# Single replacements in a nanobody against an RNA polymerase sigma factor

The target was an RNA polymerase sigma factor: MHEPNAPPTLQEGLPALLPRLRRFARTLARDPADADDLVQLALERAWARAGQWQPERGLEGWVFGILRNAFLDDQRARQRGRQVFAPEEQGEQVGENPDDARDAQMSVQSAMARLPEEQRSAIALVLVEGLSYREAAQALDIPEGTLTSRLARGRVALQALLAEGGYP

The starting nanobody, numbered sequentially like the target, was: ELQLVESGGGLVQAGGSLTVSCAASGFTLSDYGTHWSRQAPGKERELVATINKDGNTIYADTVKGRFTISRDNAKNTLYLQMNSLKPEDTAMYYCARGRRPGEPRSYWGQGTQVTVSG

Predicted structure:
């Protein structure tokens, strides 16, 4: 069975990605308001760069890549501004107790938040969003070997966090 | 100074309609992507509708077909027309402007309460 016609236009394809873009942004930013802003920025950049998108490339990977790059740009800009007035921010200084979050089991989302960003991104794109290793490597602008290494380390770390909840 | 001020919230019966608005100052609304989000007590904030600077819109599945986001560039105001309201739409509704890299935070309004009675 051959594939359907050419991938949908940007106009048609972006709305369908919105829930997945938000899910991915929350993996990166963790603060829901920041994640929502990243989605909006990614949409703006995708529209602005529409002429650069080649239909034979997957729309999903392309937009996920734009979103991650927007996050990294934002992190660099925030780092410069925050180094003057605020300590290093991990977004978890609100009196939370990790032991209380252990109630019955660690959620996958909570465990993902504890991973380094590079491992979170690799896991999110391949295991949650279903991109192939090649597609995810292209989205992240890294060699496949690097992606494979990040996935391997991330899977081990994720499994360890989830095993604390008493189940593999 | 950059400000977003929501208004138009209130109590409405299920099945009714309501329009909330968001007056922007300190920036030109049409130069940015903007959106409405809502937060019910005890729940996470969720995106309701977004409109980019070119006028393209995206809606959450929970409101698609019932809500319409729009803007009036002459008044620098964003709107959300809400039809066929359900008790589940009860929430604080916030408008927001997309943050550019380097800005210290998202720009959000104070919110306007919409309460839908069954």
């Amino acid at each position: 069975m051959h594939e359907p016609n050419a991938p949908p236009t940007l106009q048609e394809g972006l709305p369908a990605l919105l829930p997945r873009l938000r899910r991915f942004a929350r993996t990166l930013a963790r603060d829901p308001a920041d994640a929502d802003d990243l989605v909006q920025l990614a949409l703006e950049r995708a529209w602005a760069r529409a002429g650069q998108w080649q239909p034979e490339r997957g729309l999903e990977g392309w937009v996920f890549g734009i979103l991650r790059n927007a996050f990294l740009d934002d992190q660099r800009a925030r780092q410069r501004g925050r180094q003057v007035f605020a300590p290093e921010e991990q977004g978890e200084q609100v009196g939370e107790n990790p032991d209380d979050a252990r109630d019955a089991q660690m959620s996958v989302q909570s465990a993902m938040a504890r991973l380094p960003e590079e491992q979170r991104s690799a896991i999110a794109l391949v295991l949650v969003e279903g991109l192939s290793y090649r597609e995810a490597a292209q989205a992240l602008d890294i060699p496949e070997g690097t992606l494979t290494s990040r996935l391997a380390r991330g899977r081990v770390a994720l499994q360890a966090l989830l095993a604390e909840g008493g189940y593999p | 100074e950059l400000q977003l001020v929501e208004s138009g919230g209130g109590l409405v019966q299920a099945g009714g309609s309501l329009t909330v608005s968001c007056a922007a100052s300190g920036f030109t609304l049409s130069d940015y992507g903007t959106h409405w989000s809502r937060q019910a007590p005890g729940k996470e904030r969720e995106l309701v509708a977004t409109i980019n600077k070119d006028g393209n819109t995206i809606y959450a599945d929970t409101v698609k077909g019932r809500f319409t986001i729009s803007r009036d560039n002459a008044k620098n105001t964003l709107y959300l027309q809400m039809n066929s309201l359900k008790p589940e739409d009860t929430a604080m509704y916030y408008c927001a402007r997309g943050r550019r890299p380097g800005e210290p935070r998202s720009y959000w309004g104070q919110g306007t309460q919409v309460t839908v009675s069954g």

All structures and changes in binding were predicted by computation, and none was checked by experiment.

Design 1. The CDR3 replacement P101→N was predicted to be damaging relative to the starting nanobody. Proline had rested against target L41, whereas the asparagine variant could not be placed reliably on the target. A flexible, polar residue probably supplied neither the nonpolar surface nor the backbone restraint of the ring.

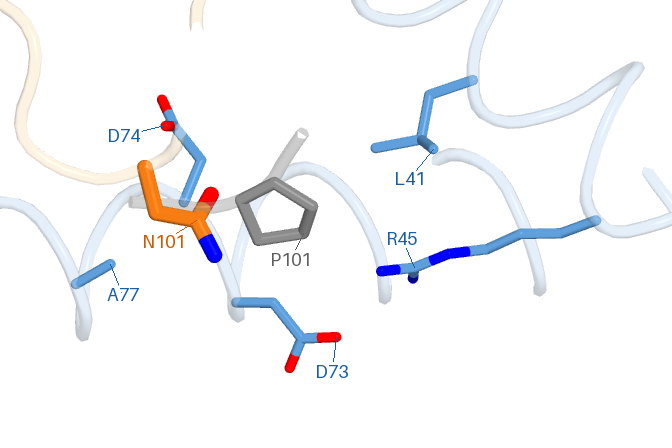
P101→N is shown near target L41, R45, D73, D74 and A77, with the old side chain gray, the new one orange and target residues blue. The close-ups each come from a single predicted structure, whose polar contacts are dashed; the discussion ignores those that don't recur across predictions.

Design 2. In CDR2, I58→L was expected to hurt binding. Isoleucine had fitted against a hydrophobic patch formed by target L14, P15, L18 and L43, and leucine gave no dependable model of the complex. Because these side chains match in size and differ in branching, shape appeared to matter here.

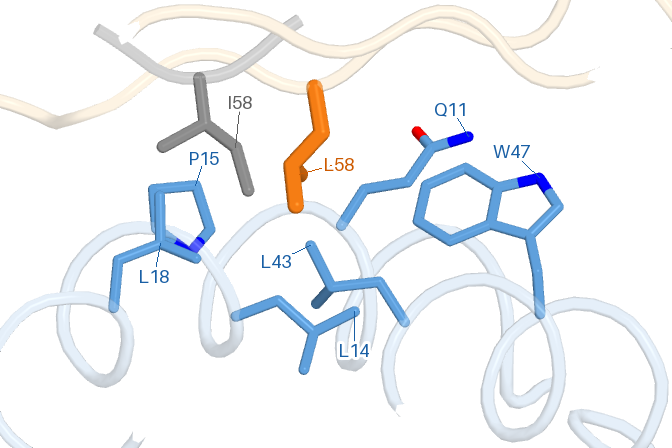
I58→L is shown with target Q11, L14, P15, L18, L43 and W47.

Design 3. G33→S, in CDR1, was predicted to be neutral. The glycine backbone had formed a hydrogen bond to target E44, which serine only grazed. A small side chain seemed to fit without adding anything useful, and the starting nanobody remained the current lead.

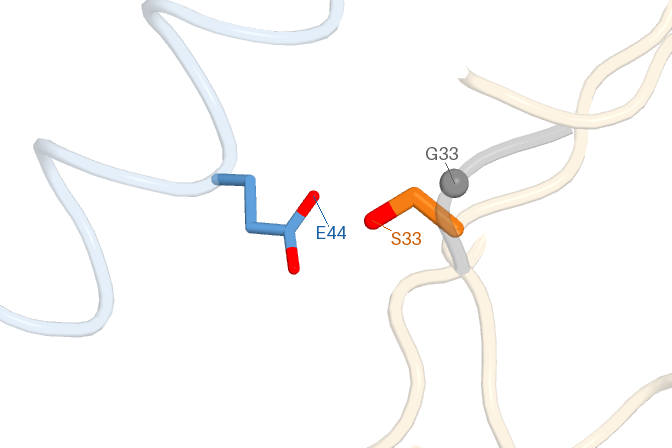
G33→S is shown beside target E44.

Design 4. The CDR3 replacement P101→F was predicted to be severely deleterious. Proline's packing against target L41 gave way to an uncertain binding arrangement. Since both polar asparagine and nonpolar phenylalanine fell short, proline's compact shape or its hold on the loop may have counted for more than hydrophobicity.

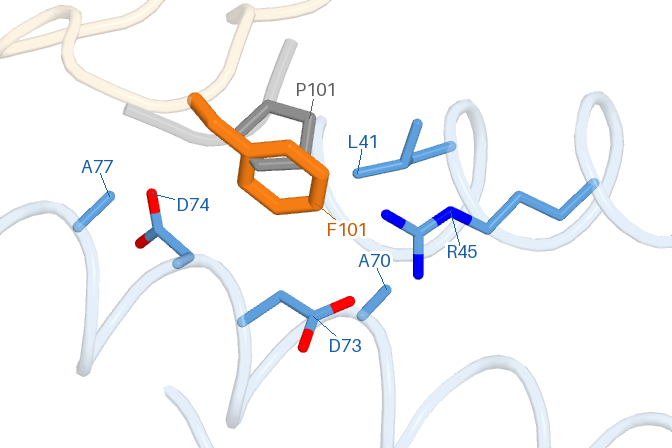
P101→F is shown among target L41, R45, A70, D73, D74 and A77.

Design 5. R99→S, also in CDR3, was predicted to be damaging. Arginine had formed salt bridges with target D34 and D74 and lain against D37, although it also sat near the like charge of target R78. No convincing complex emerged with serine. Losing a long, positive side chain among these acidic residues probably outweighed any relief from repulsion.

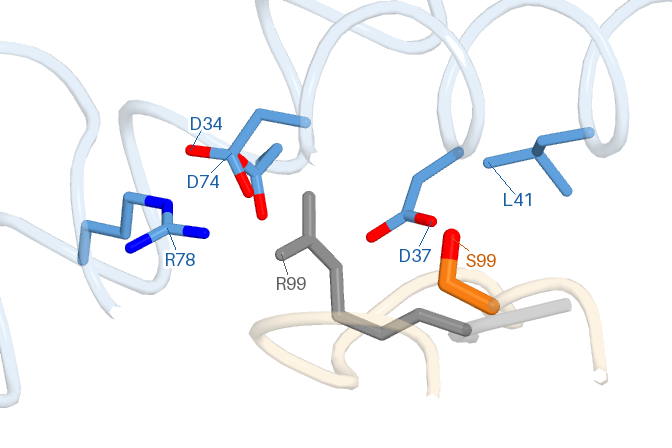
R99→S is shown with target D34, D37, L41, D74 and R78.

Design 6. The neighboring replacement R100→G was expected to hurt. This arginine had only brushed target D74, yet the glycine variant had no well-defined position on the target. Direct contacts did not explain the loss; glycine may have loosened CDR3, or the charge may have helped at a distance.

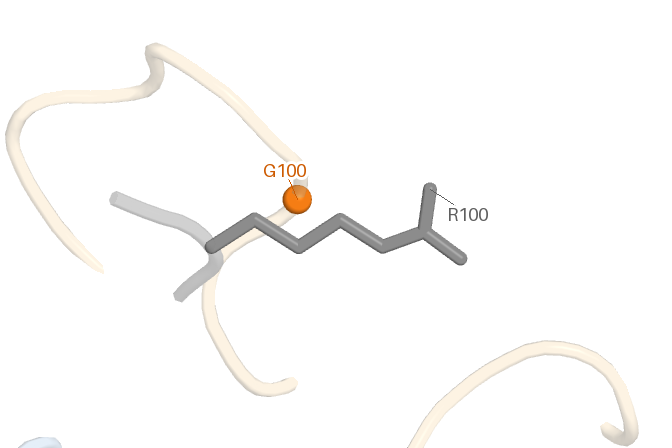
R100→G is shown with no target residue close enough to draw.

Design 7. I58→H, in CDR2, was predicted to be highly damaging. Isoleucine's fit against target L14, P15, L18 and L43 was not succeeded by any reliable arrangement. Histidine changed the shape, as leucine had, and also brought polar atoms to a nonpolar patch, which could account for the larger penalty.

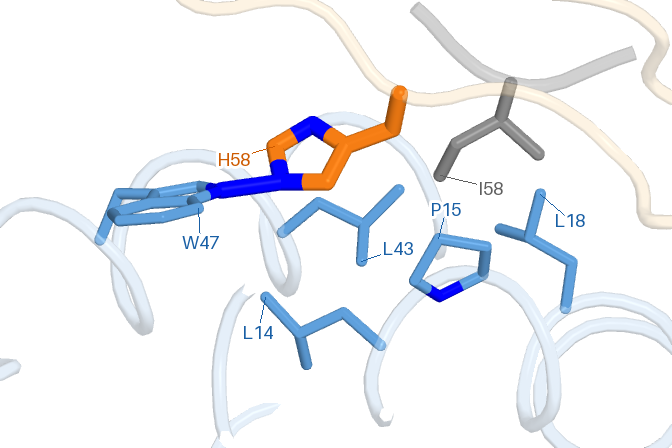
I58→H is shown with target L14, P15, L18, L43 and W47.

Design 8. In CDR3, G102→W was predicted to be strongly deleterious. Glycine had made glancing contact with target D74 and A77, and tryptophan left the binding geometry unresolved. There may have been no room for the bulky ring, or the loop may have needed a backbone turn that favors glycine.

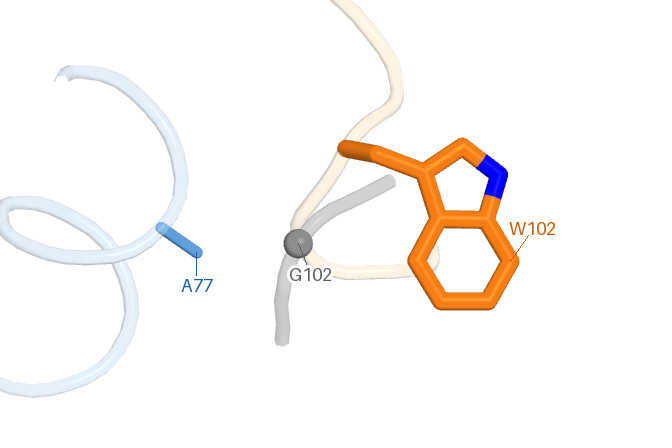
G102→W is shown beside target A77.

Design 9. The CDR2 replacement N52→F was predicted to be advantageous. Asparagine had packed only against target W47, while phenylalanine reached L43 and E44 as well. Binder D54 also gained a hydrogen bond to target W47. The broad ring probably covered this partly hydrophobic helix surface better than the small amide had. This design became the current lead.

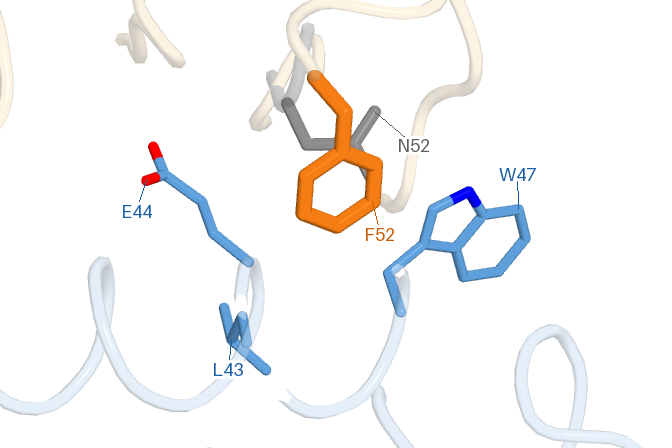
N52→F is shown with target L43, E44 and W47.

Design 10. F52→M was predicted to be deleterious relative to the new lead. Methionine met the same target residues, L43, E44 and W47, so the contact partners did not explain the difference. A flat, rigid ring may have fitted against the tryptophan better than a flexible chain. F52 was retained.

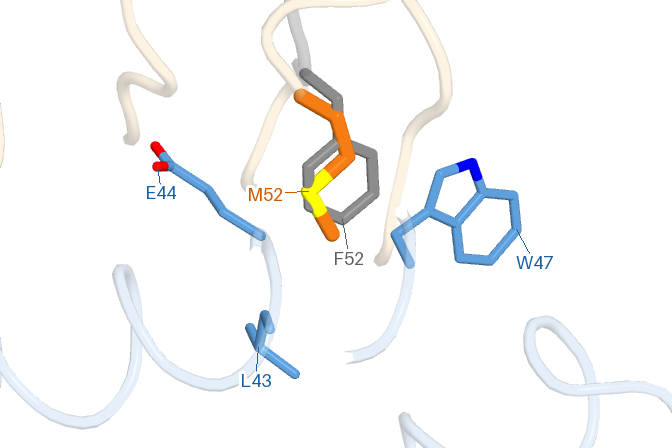
F52→M is shown with target L43, E44 and W47.

Design 11. P101→F, now made alongside F52, was expected to hurt. In the current lead, proline lightly touched target R45, D73, D74 and A77. Phenylalanine settled against target D73, and binder H35 gained a hydrogen bond to target Q40. These additions apparently did not offset losing proline's restraint and placing a large nonpolar ring beside a charged group.

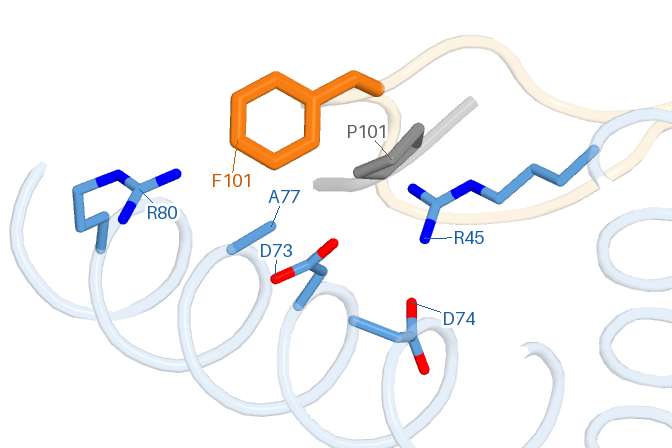
P101→F is shown among target R45, D73, D74, A77 and R80.

Design 12. In CDR1, T34→I was predicted to be beneficial. Threonine had only skimmed target Q40 and E44, and isoleucine made no persistent contact with the target. Elsewhere, binder framework residue W108 gained a hydrogen bond to target D37. The benefit was therefore probably indirect, perhaps arising from better packing within the nanobody. This design, carrying I34 and F52, became the current lead.

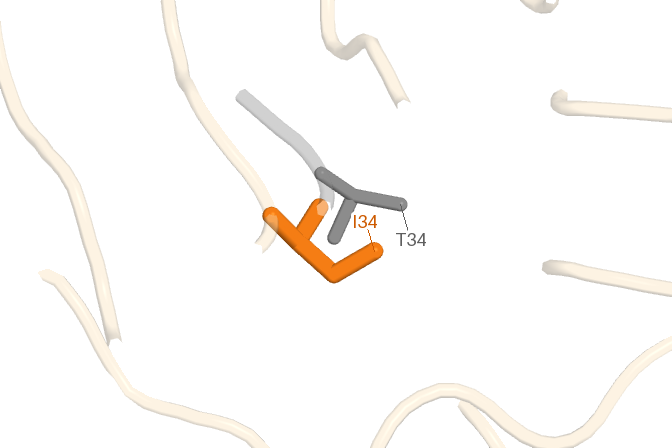
T34→I is shown with no target residue close enough to draw.

Design 13. The CDR3 replacement P101→L was predicted to be severely damaging. Proline in this lead lay against target L41, D73 and D74; leucine kept the aspartate contacts but lost L41. Binder W108 also lost its packing against target D36 and its hydrogen bond to D37. These wider losses suggested that proline helped position the loop and the framework following it.

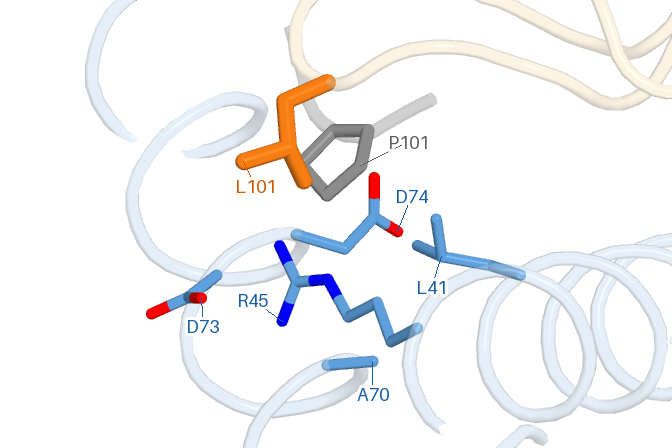
P101→L is shown among target L41, R45, A70, D73 and D74.

Design 14. G33→Y, in CDR1, was expected to hurt. Glycine in the current lead scarcely touched target E44, whereas tyrosine hydrogen-bonded to the backbone of target D37 and packed against Q40 and L41. Binder L47, T50 and F52 also gained contact with target Q40. However, binder L47 left target L18, and hydrogen bonds were lost from the binder R45 backbone to target R22 and from binder D54 to target W47. Unlike the small serine, tyrosine seemed to shift the nanobody, gaining local contacts at the expense of established ones.

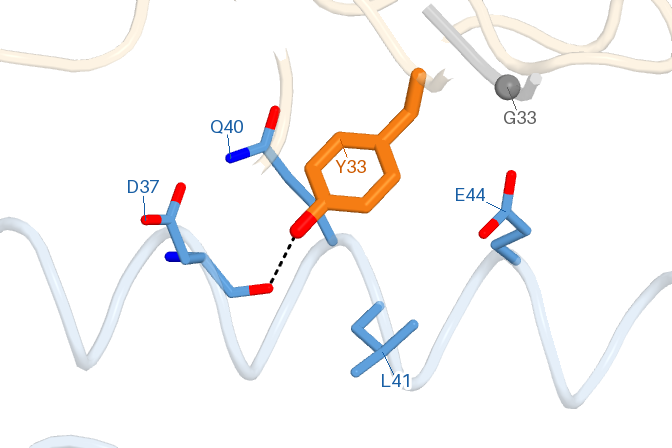
G33→Y is shown with target D37, Q40, L41 and E44.

Design 15. In CDR2, D54→V was predicted to be deleterious. Aspartate had accepted a hydrogen bond from target W47, which the nonpolar valine merely grazed. Binder T50 and I58 gained packing against target Q40 and L18, respectively, but binder L47 and R99 lost theirs against target L18 and D37. The hydrogen bond between the binder R45 backbone and target R22 also disappeared. The aspartate may thus have helped keep the wider interface aligned.

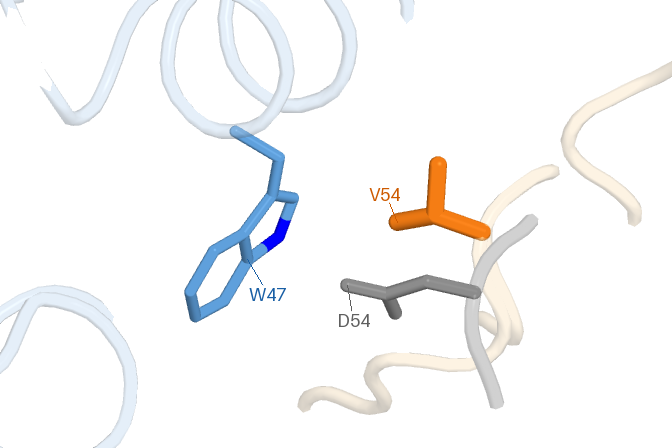
D54→V is shown beside target W47.

Design 16. The CDR3 charge reversal R99→E was predicted to be strongly damaging. Arginine had paired with target D34 and D74 and packed against D37, while glutamate yielded no trustworthy complex. Serine had only removed the positive charge; glutamate probably added repulsion from the aspartates, consistent with its larger penalty despite the nearby target R78.

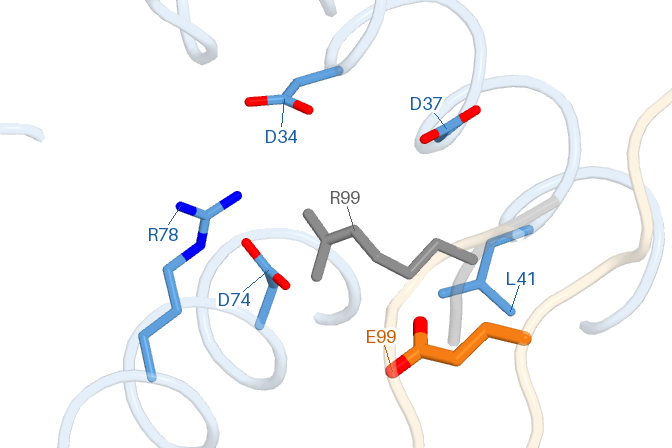
R99→E is shown with target D34, D37, L41, D74 and R78.

The best overall was design 12, which combined T34→I with N52→F. Its interface was modelled with confidence, and it was predicted to be a large improvement on the starting nanobody. Its sequence was: ELQLVESGGGLVQAGGSLTVSCAASGFTLSDYGIHWSRQAPGKERELVATIFKDGNTIYADTVKGRFTISRDNAKNTLYLQMNSLKPEDTAMYYCARGRRPGEPRSYWGQGTQVTVSG

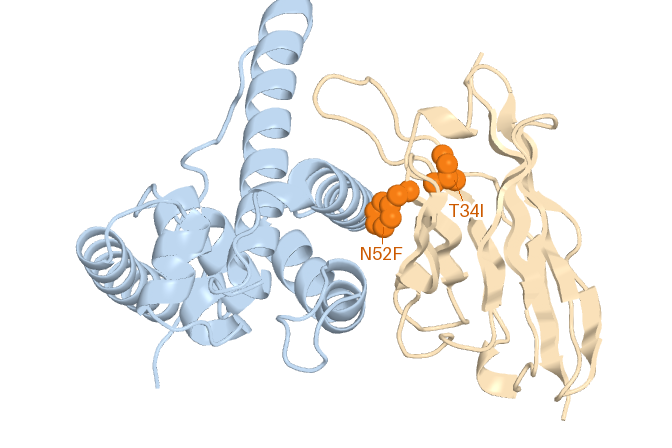
The whole final complex is shown with the target pale blue, the binder pale orange and the side chains from T34→I and N52→F as orange spheres.

For this target, the predictions favored a CDR2 with an aromatic ring at position 52 against target L43, E44 and W47, a hydrogen-bond acceptor at 54 facing target W47, and isoleucine at 58 beside target L43. In CDR3, they favored a long, positive side chain at 99 to reach target D34 and D74, and proline at 101 against target L41, D73 and D74, flanked by binder R100 and G102. In CDR1, they favored a small residue at 33 and isoleucine at 34, whose contribution appeared indirect.

The framework also carried part of the modelled interface, although it was never varied. Binder E44 formed salt bridges with target R22 and R26, binder R45 paired with target D36, binder L47 rested on target L18, and binder W108 met target D36, D37 and Q40.

The predictions argued against removing or reversing the charge at binder position 99, exchanging proline at 101, placing glycine at 100, and adding large rings at 33 or 102. They also disfavored methionine in place of F52, valine at 54, and leucine or histidine at 58. New contacts were not expected to help when they came at the cost of established ones elsewhere.